Engineer: A tyrosine on a helix stands out in this site, which is otherwise strands and loops. The target is a DUF3850 domain-containing protein: MKTPTVHELKITPFYFELQLSGMKRFEMRCNDRNYQVGDILNLNEWDGENYTGRSMTVEVTCMLTPKEFDAIVEPFVLLGTSEELEAVL

The starting nanobody, numbered sequentially rather than by an antibody scheme, is: QVQLVESGGGLVQPGGSLRLSCAASGFTVSDYTMIWVRQAPGKGPEWIAYINDEGDIYRDDSTKGRFTISRDNAKNTLYLQMTSLKPEDTALYYCARTDEGFRPFPYRGPGTQVTVSS

This is the structural model for those sequences.
């Protein structure tokens, strides 16, 4: 069983709230991190100057790449994201 | 607020070189993924290169080896060094900052024209 990769990402307060509330279930990101389905995104709230101290984790549940669907603007990938995962220590 | 202003374009002969600059204000360029994009008349936008917030560089194969992205954090400026220019490189070149997970290119400058012609 492959251990999922955890990606540390910045997210603005507005989009953080949308993910947290469940109104946003995707991330459009440059594929600089070699995202895979099953990977974990640690979304760290960033106000433009500092991390606020809030974060949340979500799982990548599906992906669309420009190779699969050319309406996805290169070099971006569309990541489907789960609801916030429970913290596990 | 977020502002990006490109410069350094112009008319250049085939085989020539240009260095484009993108002066940023309202944010720190090293905190975000920054992208160079070009658009020729009648064509869609074409990404060239980007540098992420960790400093890693990615380049599109079509300009590989001829165009190099860099940044100067002290000047809050992004650069595109272009060499071995060809007529098909004629386009409007602009820089963009990503939206951190939502929109591909919400913050972009007005662009600087590069024309490669004899």
């Amino acid at each position: 069983m492959k251990t999922p990769t955890v990606h540390e990402l910045k997210i603005t307060p507005f989009y953080f709230e949308l993910q947290l509330s469940g109104m946003k279930r995707f991330e459009m990101r440059c594929n600089d991190r070699n995202y895979q389905v099953g990977d974990i995104l640690n979304l760290n709230e960033w106000d433009g100057e500092n991390y606020t101290g809030r974060s949340m984790t979500v799982e990548v549940t599906c992906m669309l790449t420009p190779k699969e669907f050319d309406a996805i603007v290169e070099p971006f990938v569309l990541l489907g994201t789960s609801e916030e995962l429970e913290a596990v220590l | 607020q977020v502002q990006l202003v490109e410069s350094g374009g112009g008319l250049v002969q085939p085989g020539g070189s240009l260095r484009l600059s993108c002066a940023a204000s309202g944010f720190t360029v090293s905190d975000y993924t920054m992208i160079w994009v070009r658009q020729a008349p009648g064509k869609g936008p074409e990404w060239i290169a980007y540098i992420n917030d960790e400093g890693d560089i990615y380049r599109d194969d079509s300009t590989k080896g001829r165009f190099t992205i860099s940044r100067d954090n002290a000047k809050n400026t992004l650069y595109l060094q272009m060499t071995s220019l060809k007529p098909e490189d004629t386009a409007l070149y602009y820089c963009a900052r990503t939206d951190e997970g939502f929109r591909p290119f919400p913050y972009r400058g007005p662009g600087t024209q590069v024309t490669v012609s004899s």

Analyst: That tyrosine is the target's Y15. All structures and outcomes here are computed predictions, with no binding measurements behind them. Each mutant is compared with the template, the best design so far.

Engineer: In the binder, CDR1's Y32 grazes target W46 and G48, and CDR3's F105 rests on target V73 and F76. Does Y32->M with F105->L improve binding, or is it a liability?

Analyst: It's a predicted liability. M32 settles against target W46, but L105 keeps only F76, and binder D99 leaves target Y15. Leucine may be too small to span that hydrophobic patch, though either edit could be responsible.

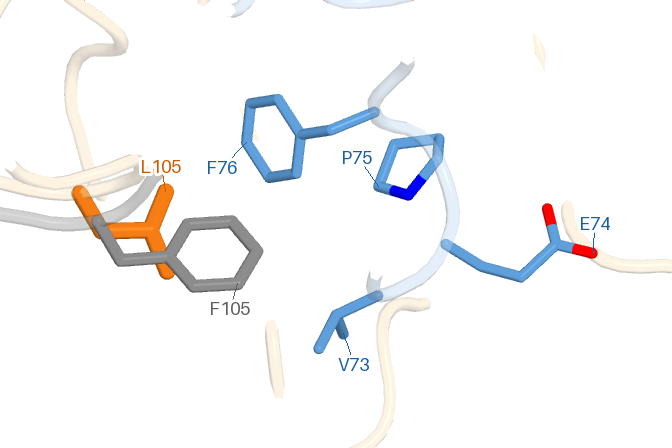
F105->L beside target V73 and F76, with the old side chain gray, the new one orange and target residues blue. Here and below, any dashes link polar atoms that lie close in one sampled model; a bond that most other predictions lack is treated as absent in the text.

Engineer: In CDR3, E100 holds target R29 by a salt bridge and a backbone hydrogen bond, while F102 lies against target Y15, K24 and F26. Would E100->D with F102->I bind weaker or stronger?

Analyst: Weaker, the model suggests. D100 trades target R29 for Y15, while I102 keeps the same neighbours. The lost salt bridge or the missing aromatic ring could explain it.

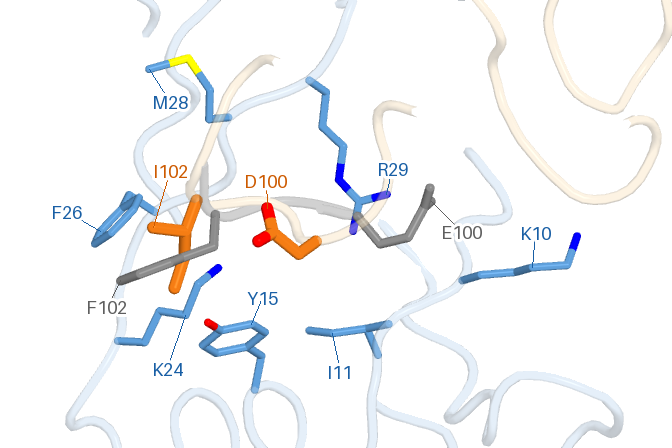
F102->I and E100->D near target Y15, F26 and R29.

Engineer: CDR3's T98 touches target F76, and D99 hydrogen-bonds to target Y15. If we make T98->F and D99->M, do we lose affinity?

Analyst: Yes, predicted affinity falls. The mutant has no reliable placement, so contacts can't tell us why.

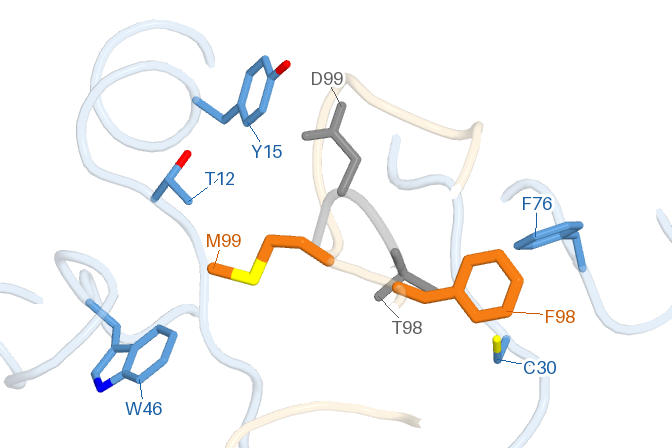
T98->F and D99->M with target Y15 and F76.

Engineer: Binder G101 makes backbone hydrogen bonds to target K24 and M28. Does G101->Q help or hurt when paired with F102->L, which replaces the ring against target Y15, K24 and F26?

Analyst: Neither; it's predicted to be neutral, and the template stays. Q101 meets target Y15, which L102 only brushes, while binder T33 gains target C30 and D32. A shifted fit may offset the losses.

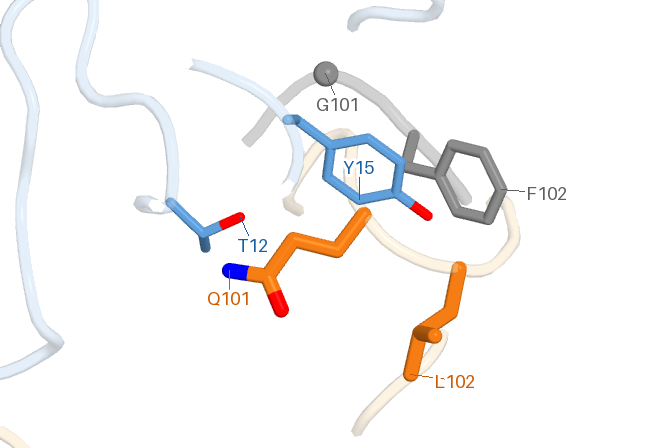
G101->Q and F102->L near target T12 and Y15, with the old binder laid onto the new pose.

Engineer: Take binder Y32 again, at the edge of target W46, and G101 with its backbone bonds. Would the Y32->S, G101->Y mutant bind weaker or stronger?

Analyst: Far weaker, by prediction, with no dependable pose. Tyrosine might crowd the backbone pairing in a way that flexible glutamine can escape, but that is conjecture, and S32 may contribute.

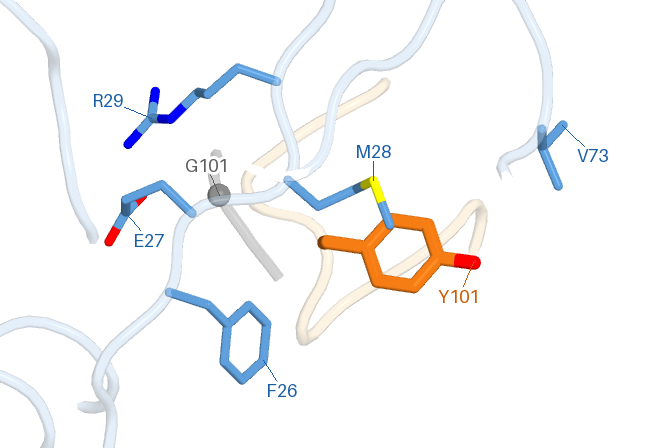
G101->Y near target F26, E27 and M28, with the mutant laid onto the earlier design's pose.

Engineer: CDR2's Y50 contacts target C30, D32 and P75, hydrogen-bonding to D32's backbone. Binder E54 hardly reaches target R33. If we make Y50->G and E54->D, do we lose affinity?

Analyst: No, modelled affinity is about the same, and the template stays. G50 loses contact, but D54 forms a salt bridge with target R33, and binder T33 picks up target C30 and D32. Those gains plausibly compensate for the ring.

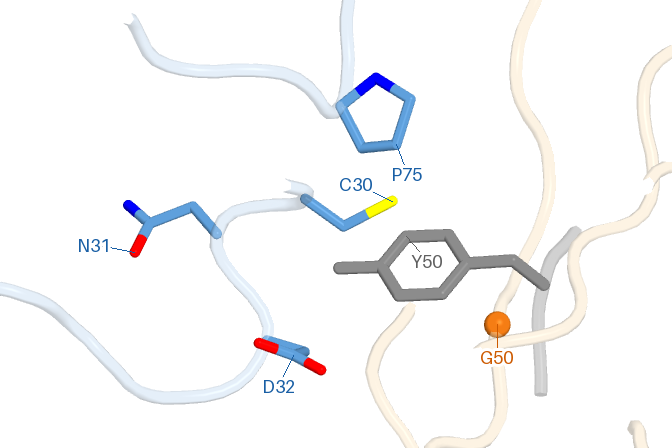
Y50->G beside target C30, D32 and P75.

Engineer: CDR3's R103 skims target Y15, and P104 sits on target M28 and F76. Does R103->E with P104->A improve binding, or is it a liability?

Analyst: Neither, as computed, so neither edit is kept. The new residues make no lasting contact. Binder T33 again engages target C30 and D32, perhaps making up the difference.

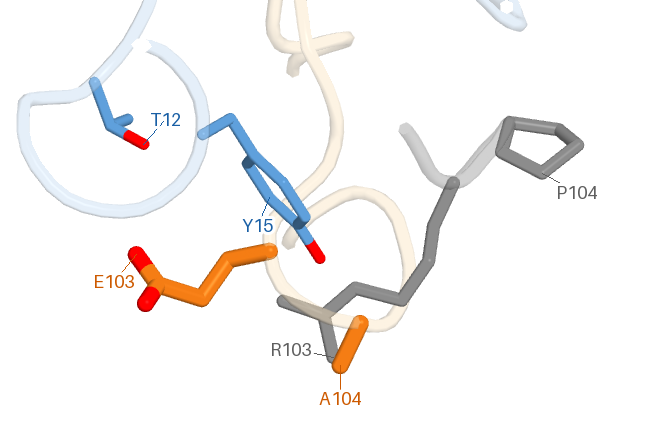
P104->A and R103->E with target T12 and Y15, the old binder laid onto the new pose.

Engineer: Would F102->I with R103->N bind weaker or stronger? That replaces both the ring on target Y15, K24 and F26 and the arginine skimming Y15.

Analyst: Weaker is the prediction. I102 retains only target Y15, N103 has no stable partner, and binder E100 loses its backbone bond to target R29. The smaller, branched isoleucine may support the loop less well.

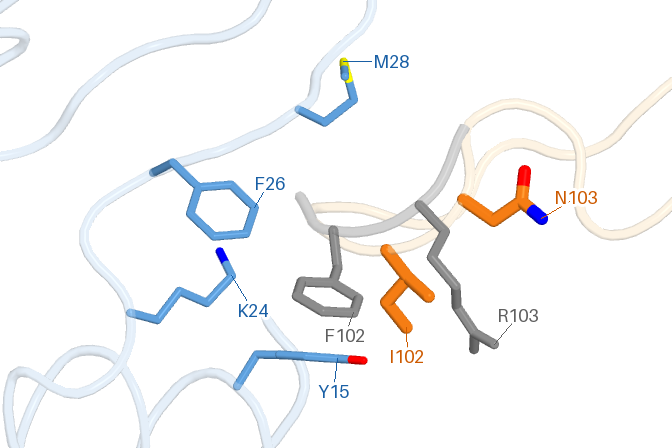
F102->I and R103->N near target Y15, K24 and F26.

Engineer: CDR1's D31 leans on target W46, and binder Y50 covers target C30, D32 and P75. If we make D31->Y and Y50->K, do we lose affinity?

Analyst: Yes, it's expected to fall. No trustworthy pose emerges to explain it. Y50 is dispensable in the glycine mutant, so losing its ring may not be the whole cause.

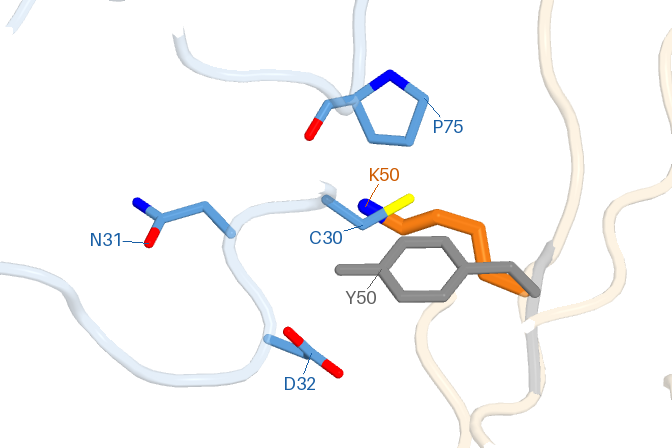
Y50->K near target C30, D32 and P75, with the mutant laid onto the earlier design's pose.

Engineer: CDR2's Y58 touches target D32 and hydrogen-bonds to its backbone, while binder E100 pairs with target R29. Does Y58->F with E100->D improve binding, or is it a liability?

Analyst: It improves predicted binding, and both edits enter the template. F58 stays against target D32 without the hydrogen bond, and D100 moves from target R29 to K10. The contacts don't readily explain the gain. E100->D also appears in a losing mutant, so its accompanying edit seems to matter.

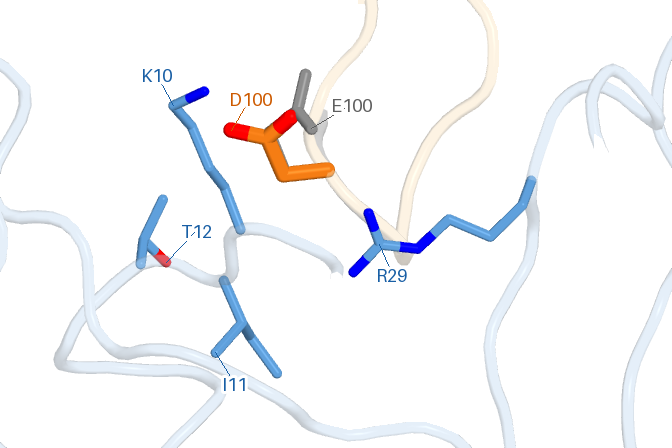
E100->D among target K10, I11, T12 and R29.

Engineer: CDR1's T33 just reaches target C30, and CDR2's D53 forms salt bridges with target K10 and R33. Would T33->I with D53->E bind weaker than the template, or stronger?

Analyst: Stronger, the model indicates, and both carry forward. I33 nestles against target C30. E53 keeps only the bridge to K10, and both it and binder E54 lie near the target's negative D32. Better hydrophobic packing may outweigh that repulsion, though the edits aren't separated.

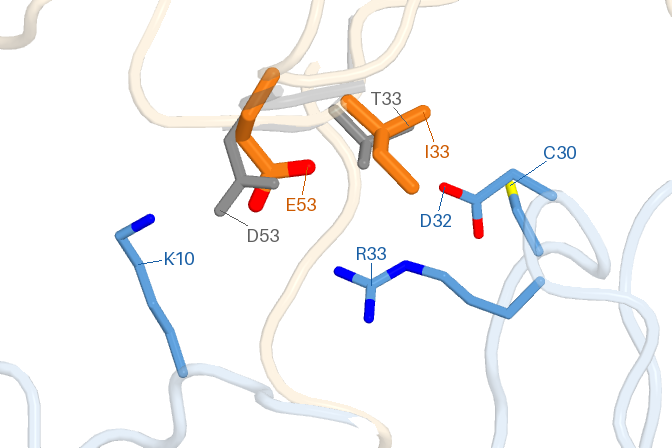
D53->E and T33->I with target K10, C30, D32 and R33.

Engineer: CDR1's V29 has no regular target contact, and binder F58 rests on target D32. If we make V29->F and F58->Y, do we lose affinity?

Analyst: Yes, computed affinity falls sharply. Y58 regains its hydrogen bond and F29 stays off the target, but binder D31 and E53 both lose their bonds to target K10. Perhaps the bulky F29 distorts CDR1, although the restored hydroxyl could also cost something.

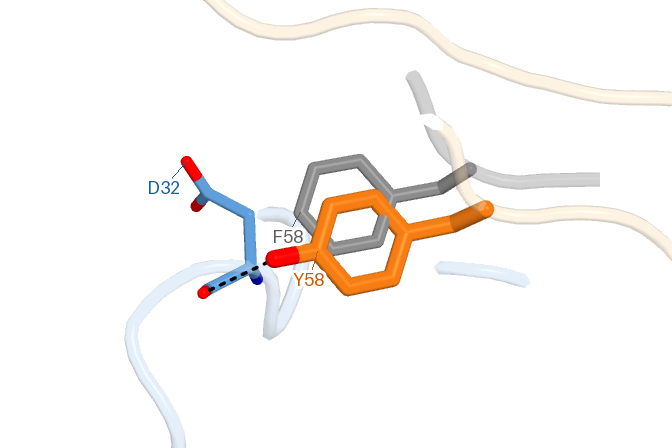
F58->Y beside target D32.

Engineer: In the current template, binder D100 touches target Y15, and CDR3's P106 makes no consistent contact. Does D100->M with P106->A improve binding, or is it a liability?

Analyst: It improves modelled binding, and this becomes the template. M100 fits among target K10, I11, T12 and W46, with a backbone bond to R29. Binder D99 regains target Y15, and binder I35 reaches target F76. Methionine's long, nonpolar chain probably fills space that aspartate can't, though A106, still off the target, may help the loop adjust.

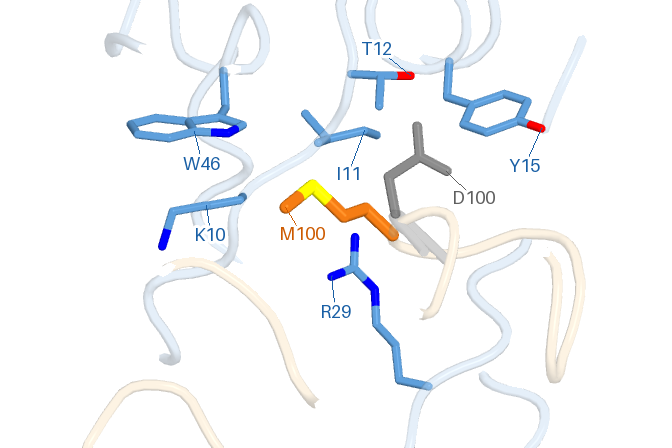
D100->M among target K10, I11, T12 and W46.

Engineer: Binder F102 still lies on target Y15, K24 and F26, and P104 now meets target M28, V73 and F76. Would F102->V with P104->W bind weaker or stronger?

Analyst: Weaker, going by the prediction. V102 merely grazes target M28, and W104 keeps only F76. Valine may be too short for its patch, and tryptophan too bulky for proline's niche.

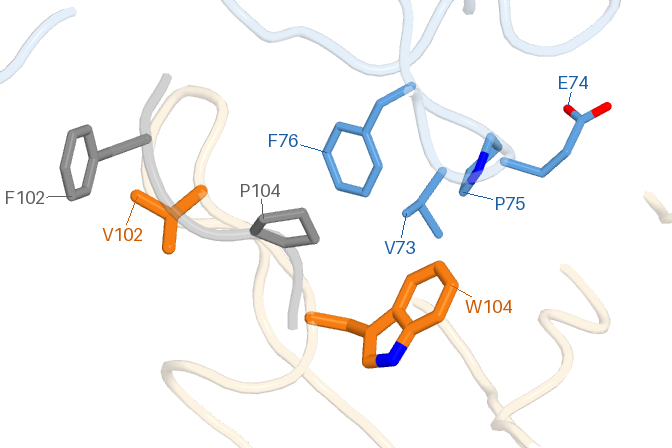
P104->W and F102->V with target V73 and F76, the old binder laid onto the new pose.

Engineer: Binder F58 covers target D32, and M100 sits between target K10, I11, T12 and W46. If we make F58->N and M100->D, do we lose affinity?

Analyst: Yes, predicted affinity drops. N58 loses contact. D100 touches target I11, T12 and Y15 and keeps the backbone bond, but gives up K10 and W46. Both edits remove nonpolar surface, a likely cause.

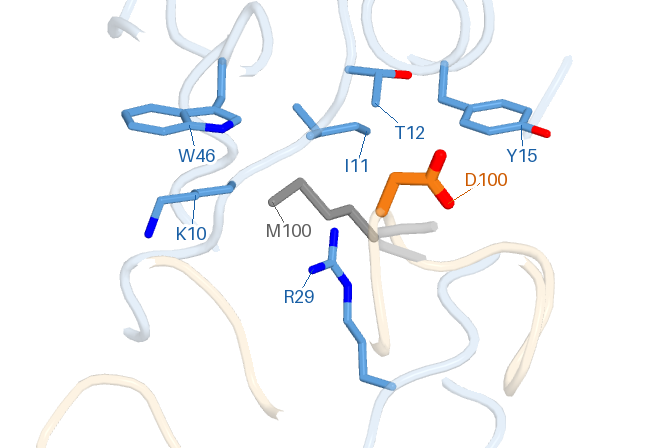
M100->D among target K10, I11, T12, Y15 and W46.

Engineer: Does M100->E with F102->I improve binding, or is it a liability? It replaces that same methionine and the ring on target Y15, K24 and F26.

Analyst: A liability, as modelled. E100 touches only target R29, and I102 only Y15. Glutamate has roughly methionine's reach, but its charge probably suits that recess poorly, and losing the ring may add to the cost.

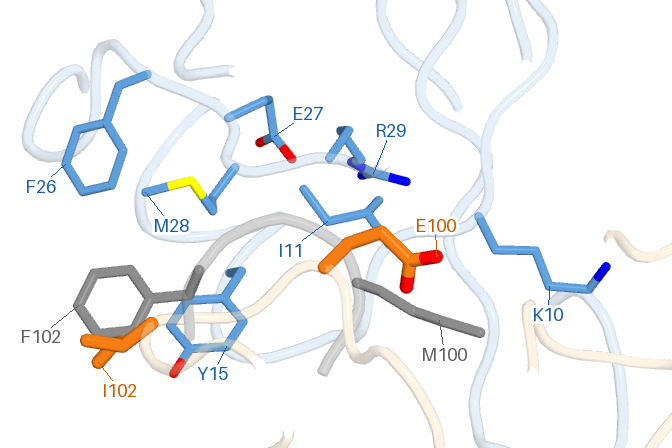
M100->E and F102->I near target Y15, F26 and R29.

Engineer: Which design comes out best overall?

Analyst: The one carrying T33->I, D53->E, Y58->F, E100->M and P106->A. It is predicted to bind far better than the start, with a confidently modelled interface: QVQLVESGGGLVQPGGSLRLSCAASGFTVSDYIMIWVRQAPGKGPEWIAYINEEGDIFRDDSTKGRFTISRDNAKNTLYLQMTSLKPEDTALYYCARTDMGFRPFAYRGPGTQVTVSS

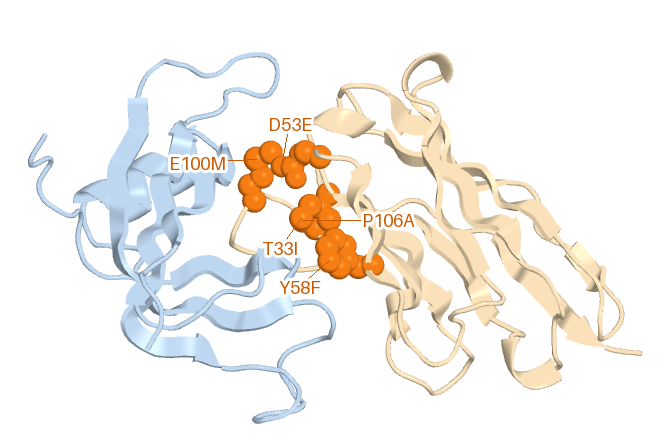
The final complex, with the target pale blue, the binder pale orange and side chains that differ from the start as orange spheres.

Engineer: So what does this target want from a binder?

Analyst: The predictions favor a CDR3 that combines backbone hydrogen bonds to target K24, M28 and R29 with nonpolar packing. That means methionine at binder 100 beside target I11 and W46, phenylalanine at 102 across target Y15 and F26, and binder P104 and F105 over target V73 and F76. Binder D99 adds a hydrogen bond to target Y15.

In the other loops, they favor isoleucine at 33 against target C30, an acid at 53 for target K10, and phenylalanine at 58 over target D32. The edits come in pairs, so each preference is an inference.

They argue against isoleucine or valine at binder 102, an acid in place of M100, and, more tentatively, aromatic bulk at 29 or 101. Binder positions 50, 101, 102 and 104 can change without a clear predicted cost, but here only when new contacts form elsewhere.